Seventeen substitution trials on a minibinder for spermatogenesis associated 6-like protein

The site considered here, on spermatogenesis associated 6-like protein, poses a mixed chemical problem. Greasy side chains that would like to be buried sit beside acids and an arginine that want charged partners. A proline-rich loop offers flat, nonpolar surface, and a strand presents its backbone for pairing. A binder must cover the nonpolar parts without leaving the charges unanswered.

The target, which may be one domain of the full protein, has this sequence: MPLKVVVELQIHAISCPGVYLTEKNDVYLSVCILGQCKETDCLPPVFPLLFHEKMWFEKVFEDATDPIIVVELLEKNMTKFRLSELIPSDGKELAFYETNTRYFLFPEPKLTPSYPGVDRELLMNVHSSFPGIAPKLEFSTRTTITELPLLSRKWYW
The 91-residue minibinder that served as the starting point has this one: SEYTVDELKELLKRSLPEFMPNVKVTAKKRDDRTYFDIEGDYRDTDDDSLKFRLLEASDYKVIGGKLVFPALYVYVKDGVRTYEPGALAVR

In silico complex, binder last:
């Protein structure tokens, strides 16, 4: 019985107080979760970057019969964020963050009552050429793992 | 200084009845990991099948004097079982 993972990512903002980007190229955030990669629209290179975008990522685990198996498989999956300049020949990476998907999708344990959709933040890693402190990414996620009935697959046809 | 699987099971059974009457805690082993399935009646839910499943019996943190476990919330909607990641705090 297949299990389907769906991740809703809401990207709020990237802030970096006191940092001024010297290049005038627009910037965008790329996100890879569950083997799917997606990008935001471009913004002017001025912090704070107010994206206000939603992304959805999904994966069907064909051989998982128990959600615990799915969670264990997520330990072998990486979630990646990249803040890049838009350059015609190639993108220039300004900052990045990479983490284990299992730990990304499970909120930090807190005493607060709300788990899904709780606002979260992380500090991005920067390259040595970056002109200041680490950017802070603000976001929220909601994750579901759903049993996928065989009749919903189109492979019978 | 750490709790055994049996000690955690008993702690969960004592702590959860305020929130989940008739609670049943079952330990399940998978390879070198132990998971708890936690099942009980629901107090204030519009889904009568809502349950918890802890991902790993020893994967808890102590926060504010409570044990906080990573968890999967379980419910059935439109005949389809659904799981959501979260955390369960006890004590």
């Amino acid at each position: 019985m297949p299990l389907k993972v769906v991740v809703e990512l809401q990207i709020h903002a990237i802030s970096c107080p006191g940092v001024y980007l010297t290049e005038k190229n627009d910037v965008y955030l790329s996100v890879c979760i569950l083997g799917q990669c997606k990008e935001t629209d471009c913004l002017p290179p001025v912090f704070p970057l107010l994206f206000h975008e939603k992304m959805w990522f999904e994966k069907v685990f064909e051989d998982a019969t128990d959600p615990i198996i799915v969670v264990e498989l997520l330990e072998k999956n990486m979630t990646k964020f990249r803040l890049s300049e838009l350059i015609p020949s190639d993108g220039k990476e300004l900052a990045f963050y990479e983490t284990n998907t299992r730990y990304f999708l499970f909120p930090e344990p807190k005493l607060t009552p709300s788990y899904p959709g709780v606002d979260r933040e992380l500090l991005m890693n920067v390259h040595s050429s970056f002109p200041g402190i680490a950017p802070k990414l603000e976001f929220s996620t909601r994750t579901t793992i759903t049993e996928l009935p065989l009749l919903s697959r189109k492979w019978y046809w | 200084s750490e709790y055994t699987v049996d000690e955690l099971k008993e702690l969960l059974k004592r702590s959860l009845p305020e929130f989940m009457p008739n609670v049943k805690v079952t330990a399940k082993k998978r390879d070198d990991r132990t998971y708890f399935d936690i099942e009980g009646d629901y107090r204030d839910t519009d889904d009568d099948s809502l349950k918890f499943r802890l991902l790993e019996a020893s994967d808890y943190k102590v926060i504010g004097g409570k044990l906080v476990f990573p968890a999967l919330y379980v419910y059935v909607k439109d005949g389809v079982r659904t799981y959501e990641p979260g955390a369960l705090a006890v004590r």

All structures and binding outcomes described here are plausible estimates computed by a structure prediction model; none was measured.

In the starting model, the binder's strand 6 ran alongside the target strand containing T144, I145 and E147, with the binder's R81 and Y83 making backbone hydrogen bonds to E147 and I145. The binder's R30 and R33 formed salt bridges with the target's E72 and E75. Its L55 and L72 met the target's F106, while K61, I63 and V68 lay against the loop around P109 and L111. Each variant below was built on the running best, which at first was this starting design.

The first variant carried R53L. R53, on strand 3 of the binder, formed a salt bridge with the target's D66 and rested against I68. Applied to the starting design, R53L was predicted to favor binding, by a plain margin, and it became the running best. L53 sat against the target's P67 in the new model. The likely reason is that a nonpolar side chain suits this proline and isoleucine surface well enough to outweigh the lost charge pair.

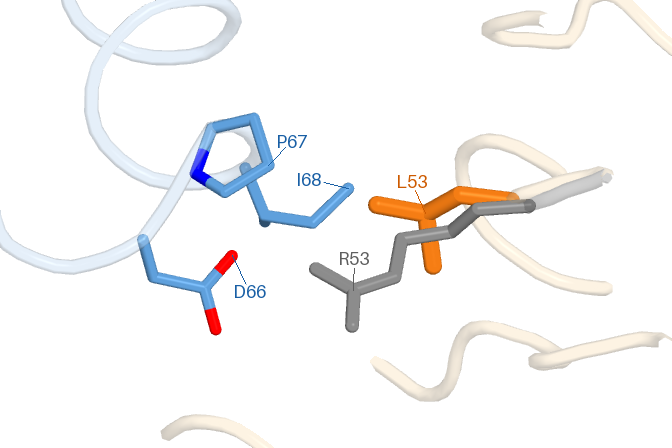
Close-up of R53L, with the old side chain in gray, the new one in orange and the target's D66, P67 and I68 in blue. The close-ups each come from a single predicted structure, whose polar contacts are dashed; a bond that most other predictions lack is treated as absent in the text.

The next variant combined R33W+L53D. The binder's R33, on strand 2, paired with the target's E75 while lying near the like-charged R102; L53 was the leucine just described, against P67. For the binder carrying both substitutions, association with the target was predicted to be disfavored relative to the running best, which stayed as it was. W33 found no lasting partner on the target, and D53 made only marginal contact with P67 and I68. Losing a positive charge near E75 and placing an acid on a nonpolar patch could each plausibly hurt, but the pair cannot be divided.

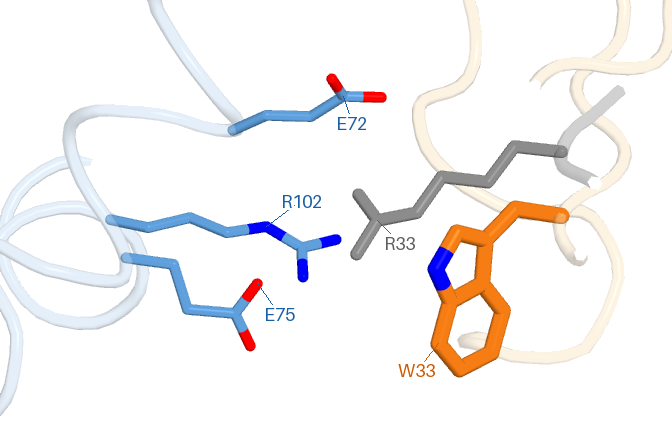
Close-up of R33W, with the target's E72, E75 and R102.

Y35L came next, on its own. The binder's Y35, on strand 2, lay against the target's I68. Once Y35L was made, the modelled interaction with the target was undermined, a plain loss, and the substitution was dropped. L35 still touched I68, so the contact itself survived. A smaller side chain without the aromatic ring probably covers this surface less well.

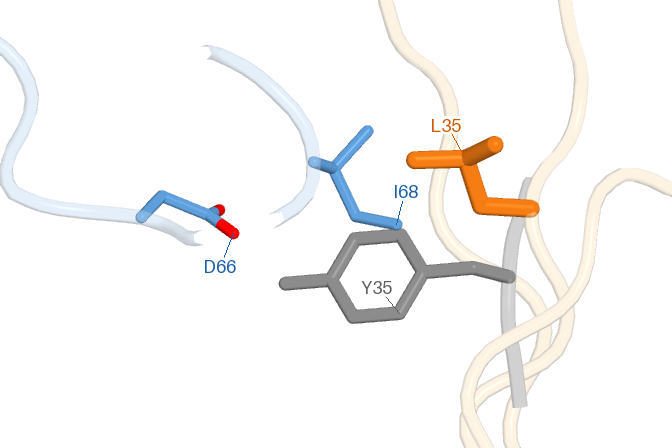
Close-up of Y35L, with the target's D66 and I68.

A87R addressed the end of strand 6, where the binder's A87 was only just within reach of the target's P113. With A87R, the predicted affinity of the binder for the target stayed about where it was, and the running best was unchanged. R87 reached P109, and the binder's E56 was no longer close to the like-charged E75. These look like small gains, and the contacts do not explain why they brought no predicted benefit.

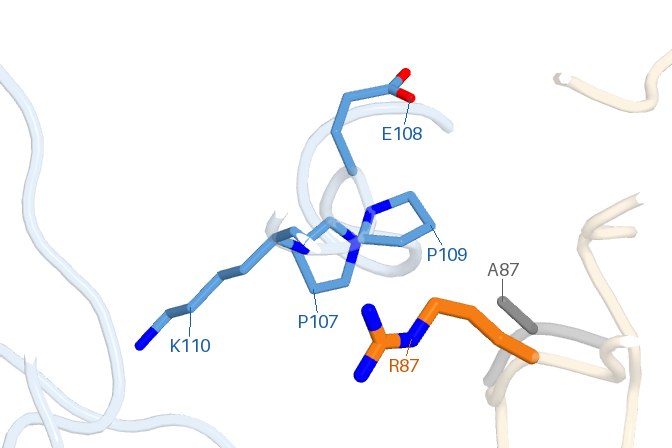
Close-up of A87R, with the target's P107, E108, P109 and K110.

Two conservative substitutions were then made together, L55I+R81K. The binder's L55, on strand 3, lay against the target's V71 and F106. R81, on strand 6, combined backbone pairing with E147 and a side-chain salt bridge to the same residue. Applied to the running best, L55I+R81K was predicted to be about binding-neutral, and it was not carried forward. I55 kept both of its neighbors, and K81 kept the backbone pairing and its contact with E147, though the salt bridge was no longer seen. Similar size at one position and the same charge at the other probably account for the small effect.

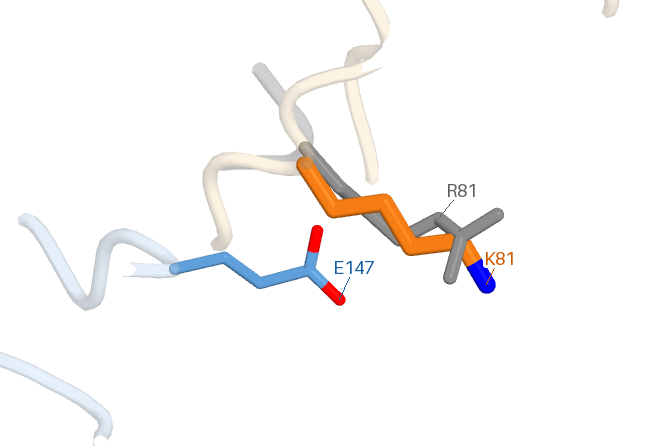
Close-up of R81K, with the target's E147.

The following variant carried E56F+A87T. The binder's E56, on strand 3, formed a salt bridge with the target's R102 but also sat near the like-charged E75; A87 hardly met P113. For the binder carrying E56F+A87T, association with the target was predicted to be favored over the running best, plainly so, and both substitutions were kept. F56 now lay against V71, R102 and F106, and T87 against P107. Elsewhere, the binder's L54 gained contact with I68, while R81 exchanged its salt bridge with E147 for another backbone hydrogen bond to it. An aromatic ring suits the nonpolar V71 and F106, and removing an acid from beside E75 may also help, but the two substitutions arrived together and their shares are unknown.

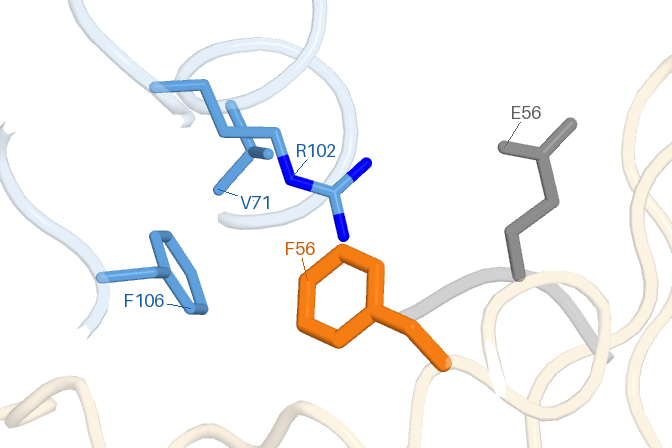
Close-up of E56F, with the target's V71, R102 and F106.

On this new running best, R30T+L72K was tried. The binder's R30, on strand 1, touched I69 and formed a salt bridge with the target's E72; L72, on strand 5, lay against F106. Once R30T+L72K was made, the interaction with the target was predicted to be strongly undermined, and the running best stood. Neither new side chain could be placed with confidence. Threonine cannot supply the charge that met E72, and lysine puts a charge where a nonpolar side chain had met F106; either could contribute.

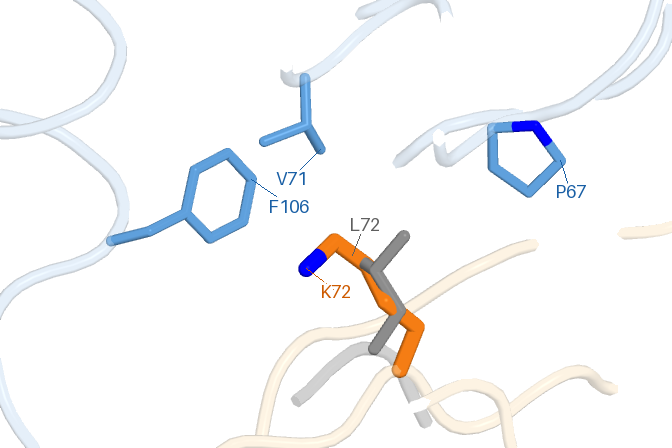
Close-up of L72K, with the target's P67, V71 and F106.

P70N was tested alone. The binder's P70, on strand 5, made only slight contact with the target's R102. With P70N, the predicted affinity of the binder for the target fell, and the substitution was set aside. Yet N70 gained contact with F106 and a side-chain hydrogen bond to the backbone of P107. L53 and L55 also picked up nonpolar contacts, while L54 lost I68. The contacts do not explain this loss.

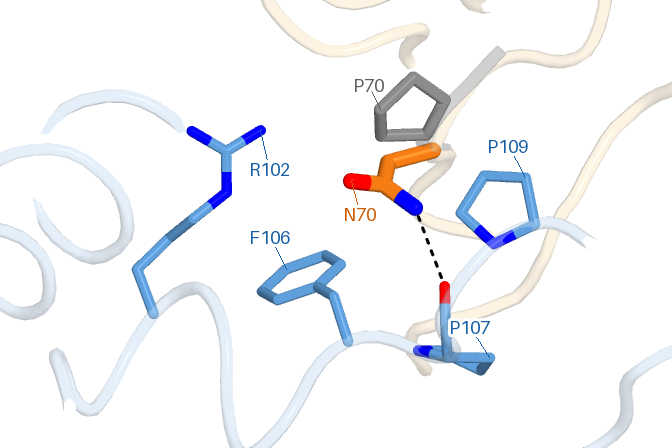
Close-up of P70N as a single substitution, with the target's R102, F106, P107 and P109.

The same substitution returned with a partner, as T45D+P70N. The binder's T45 sits in a loop without lasting contact with the target, and P70 was again the residue grazing R102. Applied to the running best, T45D+P70N was predicted to disfavor binding strongly, and nothing was carried forward. D45 made no lasting contact either, while N70 touched F106 and P109. The binder's K61 even gained a salt bridge with the target's E108, and T87 a side-chain hydrogen bond to the backbone of S114. P70N alone had already been unfavorable, but the contacts do not show why the pair fared so much worse.

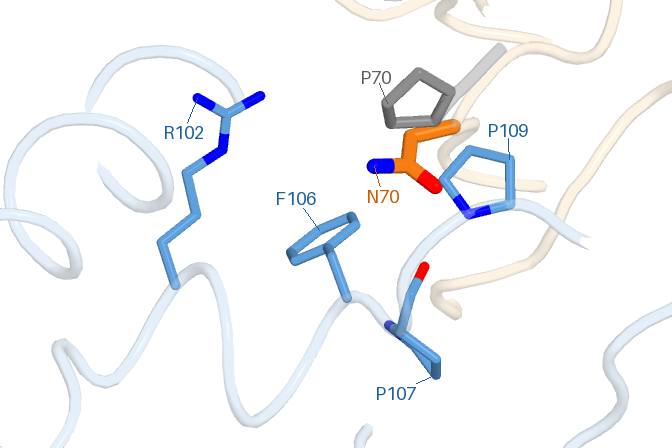
Close-up of P70N in the variant that also carries T45D, with the target's R102, F106, P107 and P109.

R81K was then examined by itself. In the running best, the binder's R81 made backbone hydrogen bonds to the target's E147 and lay against it. For the binder carrying R81K, association with the target was predicted to be about on par with the running best, which was retained. K81 reproduced every one of those contacts. Both side chains are long and positively charged, which fits an acidic neighbor.

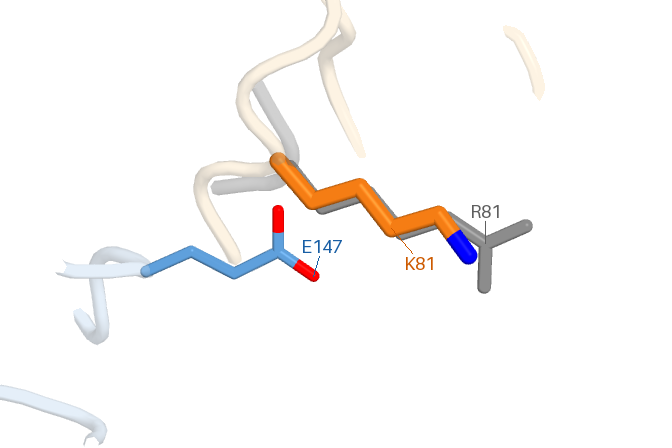
Close-up of R81K as a single substitution, with the target's E147.

R33I revisited the binder's strand 2, where R33 paired with the target's E75 and stood near R102. Once R33I was made, the interaction with the target was predicted to be undermined, and the arginine stayed. I33 lay against I68, V71 and E72, and nearby R30 and F56 also gained contact with I68, though L54 lost it and F56 lost R102. The likely reason is that extra nonpolar contact did not make up for the missing charge pair with E75.

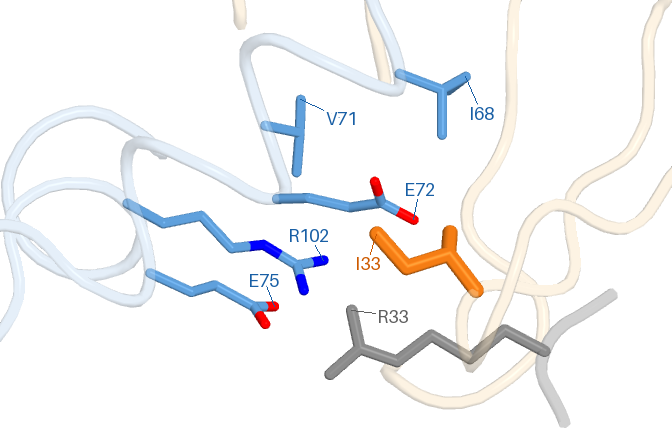
Close-up of R33I, with the target's I68, V71, E72, E75 and R102.

Y35L reappeared in the variant Y35L+D59W. The binder's Y35 still lay against the target's I68, and D59, in a loop, formed a salt bridge with R102. With Y35L+D59W, the predicted affinity of the binder for the target fell, and neither substitution was kept. L35 again kept I68, and W59 covered V71 and R102. R30 gained a salt bridge with D66 but lost its contact with E72. Since Y35L alone had been unfavorable in an earlier background, the result says little about D59W.

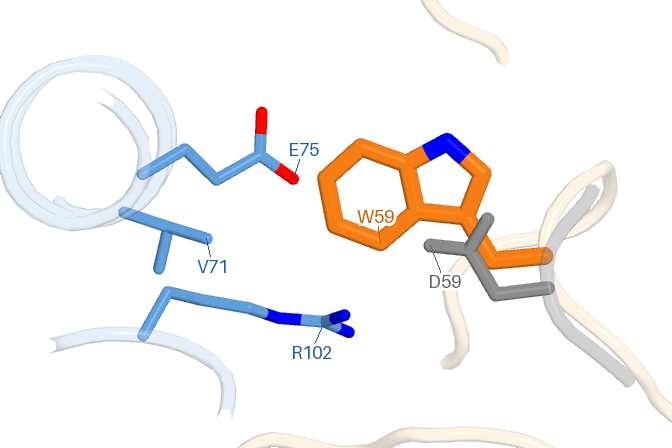
Close-up of D59W, with the target's V71, E75 and R102.

D59 changed again in D59G+Y83L. It held the salt bridge to the target's R102, while the binder's Y83, on strand 6, touched P67 and I145 and paired with I145 through its backbone. Applied to the running best, D59G+Y83L was predicted to disfavor binding strongly, and the running best stood. Neither new residue could be placed confidently. Glycine cannot form the salt bridge and leucine lacks the aromatic ring, so both losses may matter.

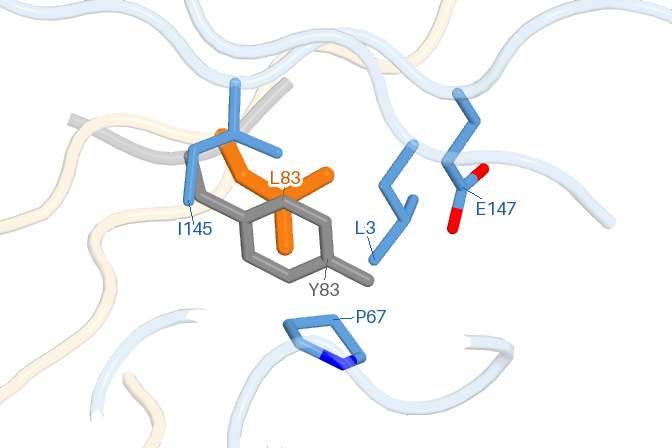
Close-up of Y83L, with the target's L3, P67, I145 and E147.

G79D altered the loop before strand 6, where the binder's G79 came only marginally near the target's E147. For the binder carrying G79D, association with the target was predicted to be about on par with the running best, which did not change. D79 stayed just as peripheral, which probably explains why an acid near E147 cost so little.

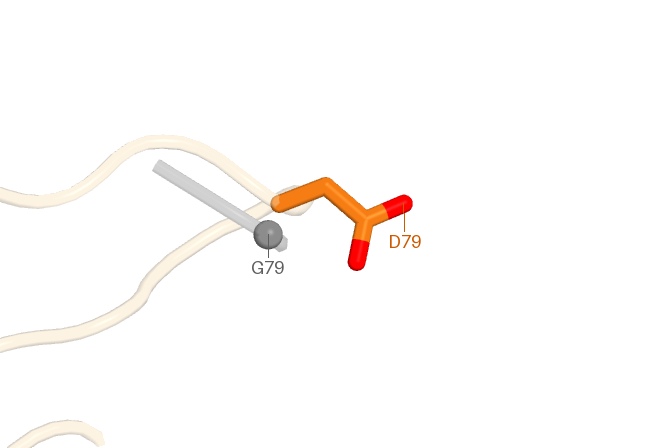
Close-up of G79D, where no target residue is close enough to be drawn.

L50K fell in another loop, at a binder residue with no lasting contact with the target. Once L50K was made, the modelled interaction with the target was preserved about as in the running best, and the leucine was retained. K50 did not engage the target either. The binder's E84 moved its contact from T144 to P116, with no clear predicted consequence.

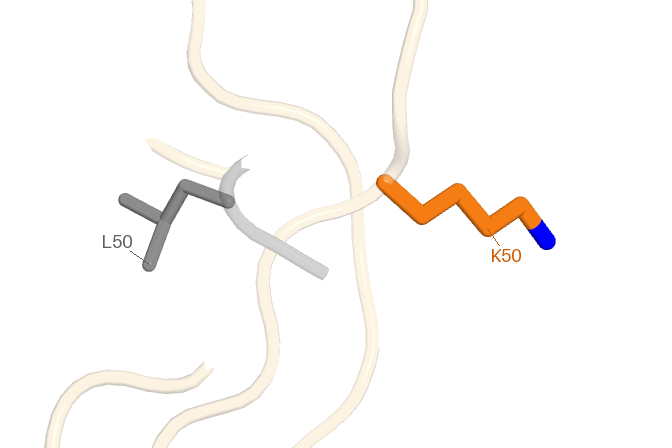
Close-up of L50K, with the old binder laid onto the new pose and no target residue close enough to be drawn.

T87S+R91N changed the binder's C-terminal end. T87 lay against the target's P107, and R91 had no lasting partner. With T87S+R91N, the predicted affinity of the binder for the target stayed about where it was, and the running best was kept. S87 made a side-chain hydrogen bond to the backbone of S114, N91 remained without a partner, and K61 lost its contact with P109. Serine and threonine are both small and carry a hydroxyl, which may be why the exchange was tolerated.

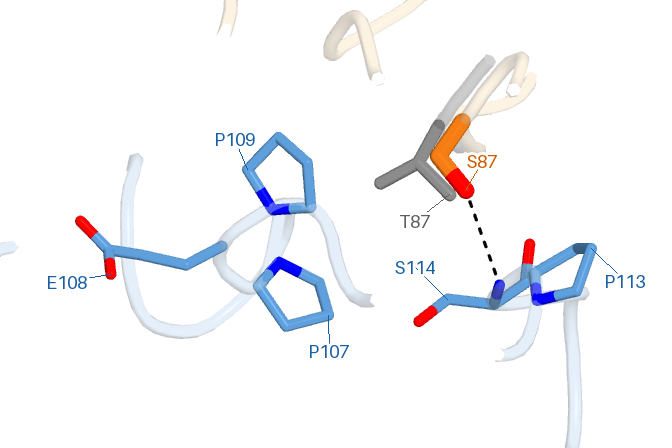
Close-up of T87S, with the target's P107, E108, P109, P113 and S114.

The variant F56Q+G86W paired a change on strand 3 with one on strand 6. The binder's F56 covered the target's V71, R102 and F106, and G86 only skimmed P107. Applied to the running best, F56Q+G86W was predicted to disfavor binding, and both substitutions were dropped. Q56 made no lasting contact, and W86 did little more than graze F106, P113 and S114. Y35 gained a hydrogen bond to E72, but L54 lost I68. Replacing a nonpolar ring with a polar side chain probably gave up useful burial, though the effect of G86W cannot be separated out.

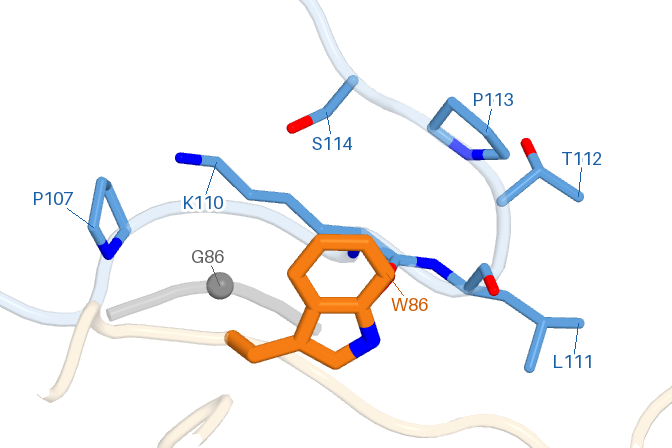
Close-up of G86W, with the target's P107, K110, L111, T112, P113 and S114.

That was the last variant. The best design overall is the starting one plus R53L, E56F and A87T, and its predicted improvement over the start is large: SEYTVDELKELLKRSLPEFMPNVKVTAKKRDDRTYFDIEGDYRDTDDDSLKFLLLFASDYKVIGGKLVFPALYVYVKDGVRTYEPGTLAVR

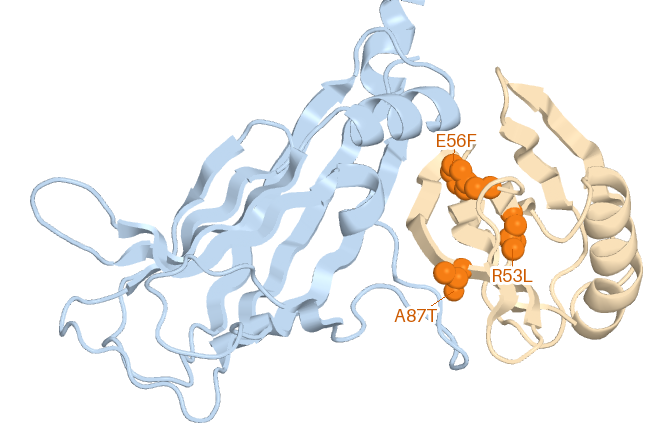
The whole final complex, with the target in pale blue, the binder in pale orange and the side chains that differ from the start as orange spheres.

Taken together, the predictions favor a binder that keeps its charges opposite the target's acids and puts nonpolar or aromatic side chains on the surface between them. The clearest charged position is 33, where arginine faces E75: isoleucine alone was unfavorable, as was tryptophan alongside L53D. R30 probably does a similar job at E72, although it was tested only together with L72K. At position 81, next to E147, either arginine or lysine serves.

On the nonpolar surface, position 53 favors leucine over arginine near P67 and I68, and position 35 favors tyrosine over leucine against I68. Phenylalanine at 56 is the best-supported choice opposite V71 and F106, but it arrived with A87T, and its replacement by glutamine was tested with G86W. A nonpolar residue at 72, facing F106, and a tyrosine at 83, near P67 and I145, are sensible to keep, with the same reservation that each was changed only in a pair.

The predictions advise against replacing P70 with asparagine, even though the new contacts looked attractive, and against trading the arginine at 33 for greasy bulk. Lysine at 72 and an acid at 53 are also best avoided, though neither was tested alone. D59, which pairs with R102, is worth keeping until it is tested by itself. Positions 50 and 79 appear tolerant, as does 87, where small or long side chains gave similar predictions; changes there are unlikely to improve binding much.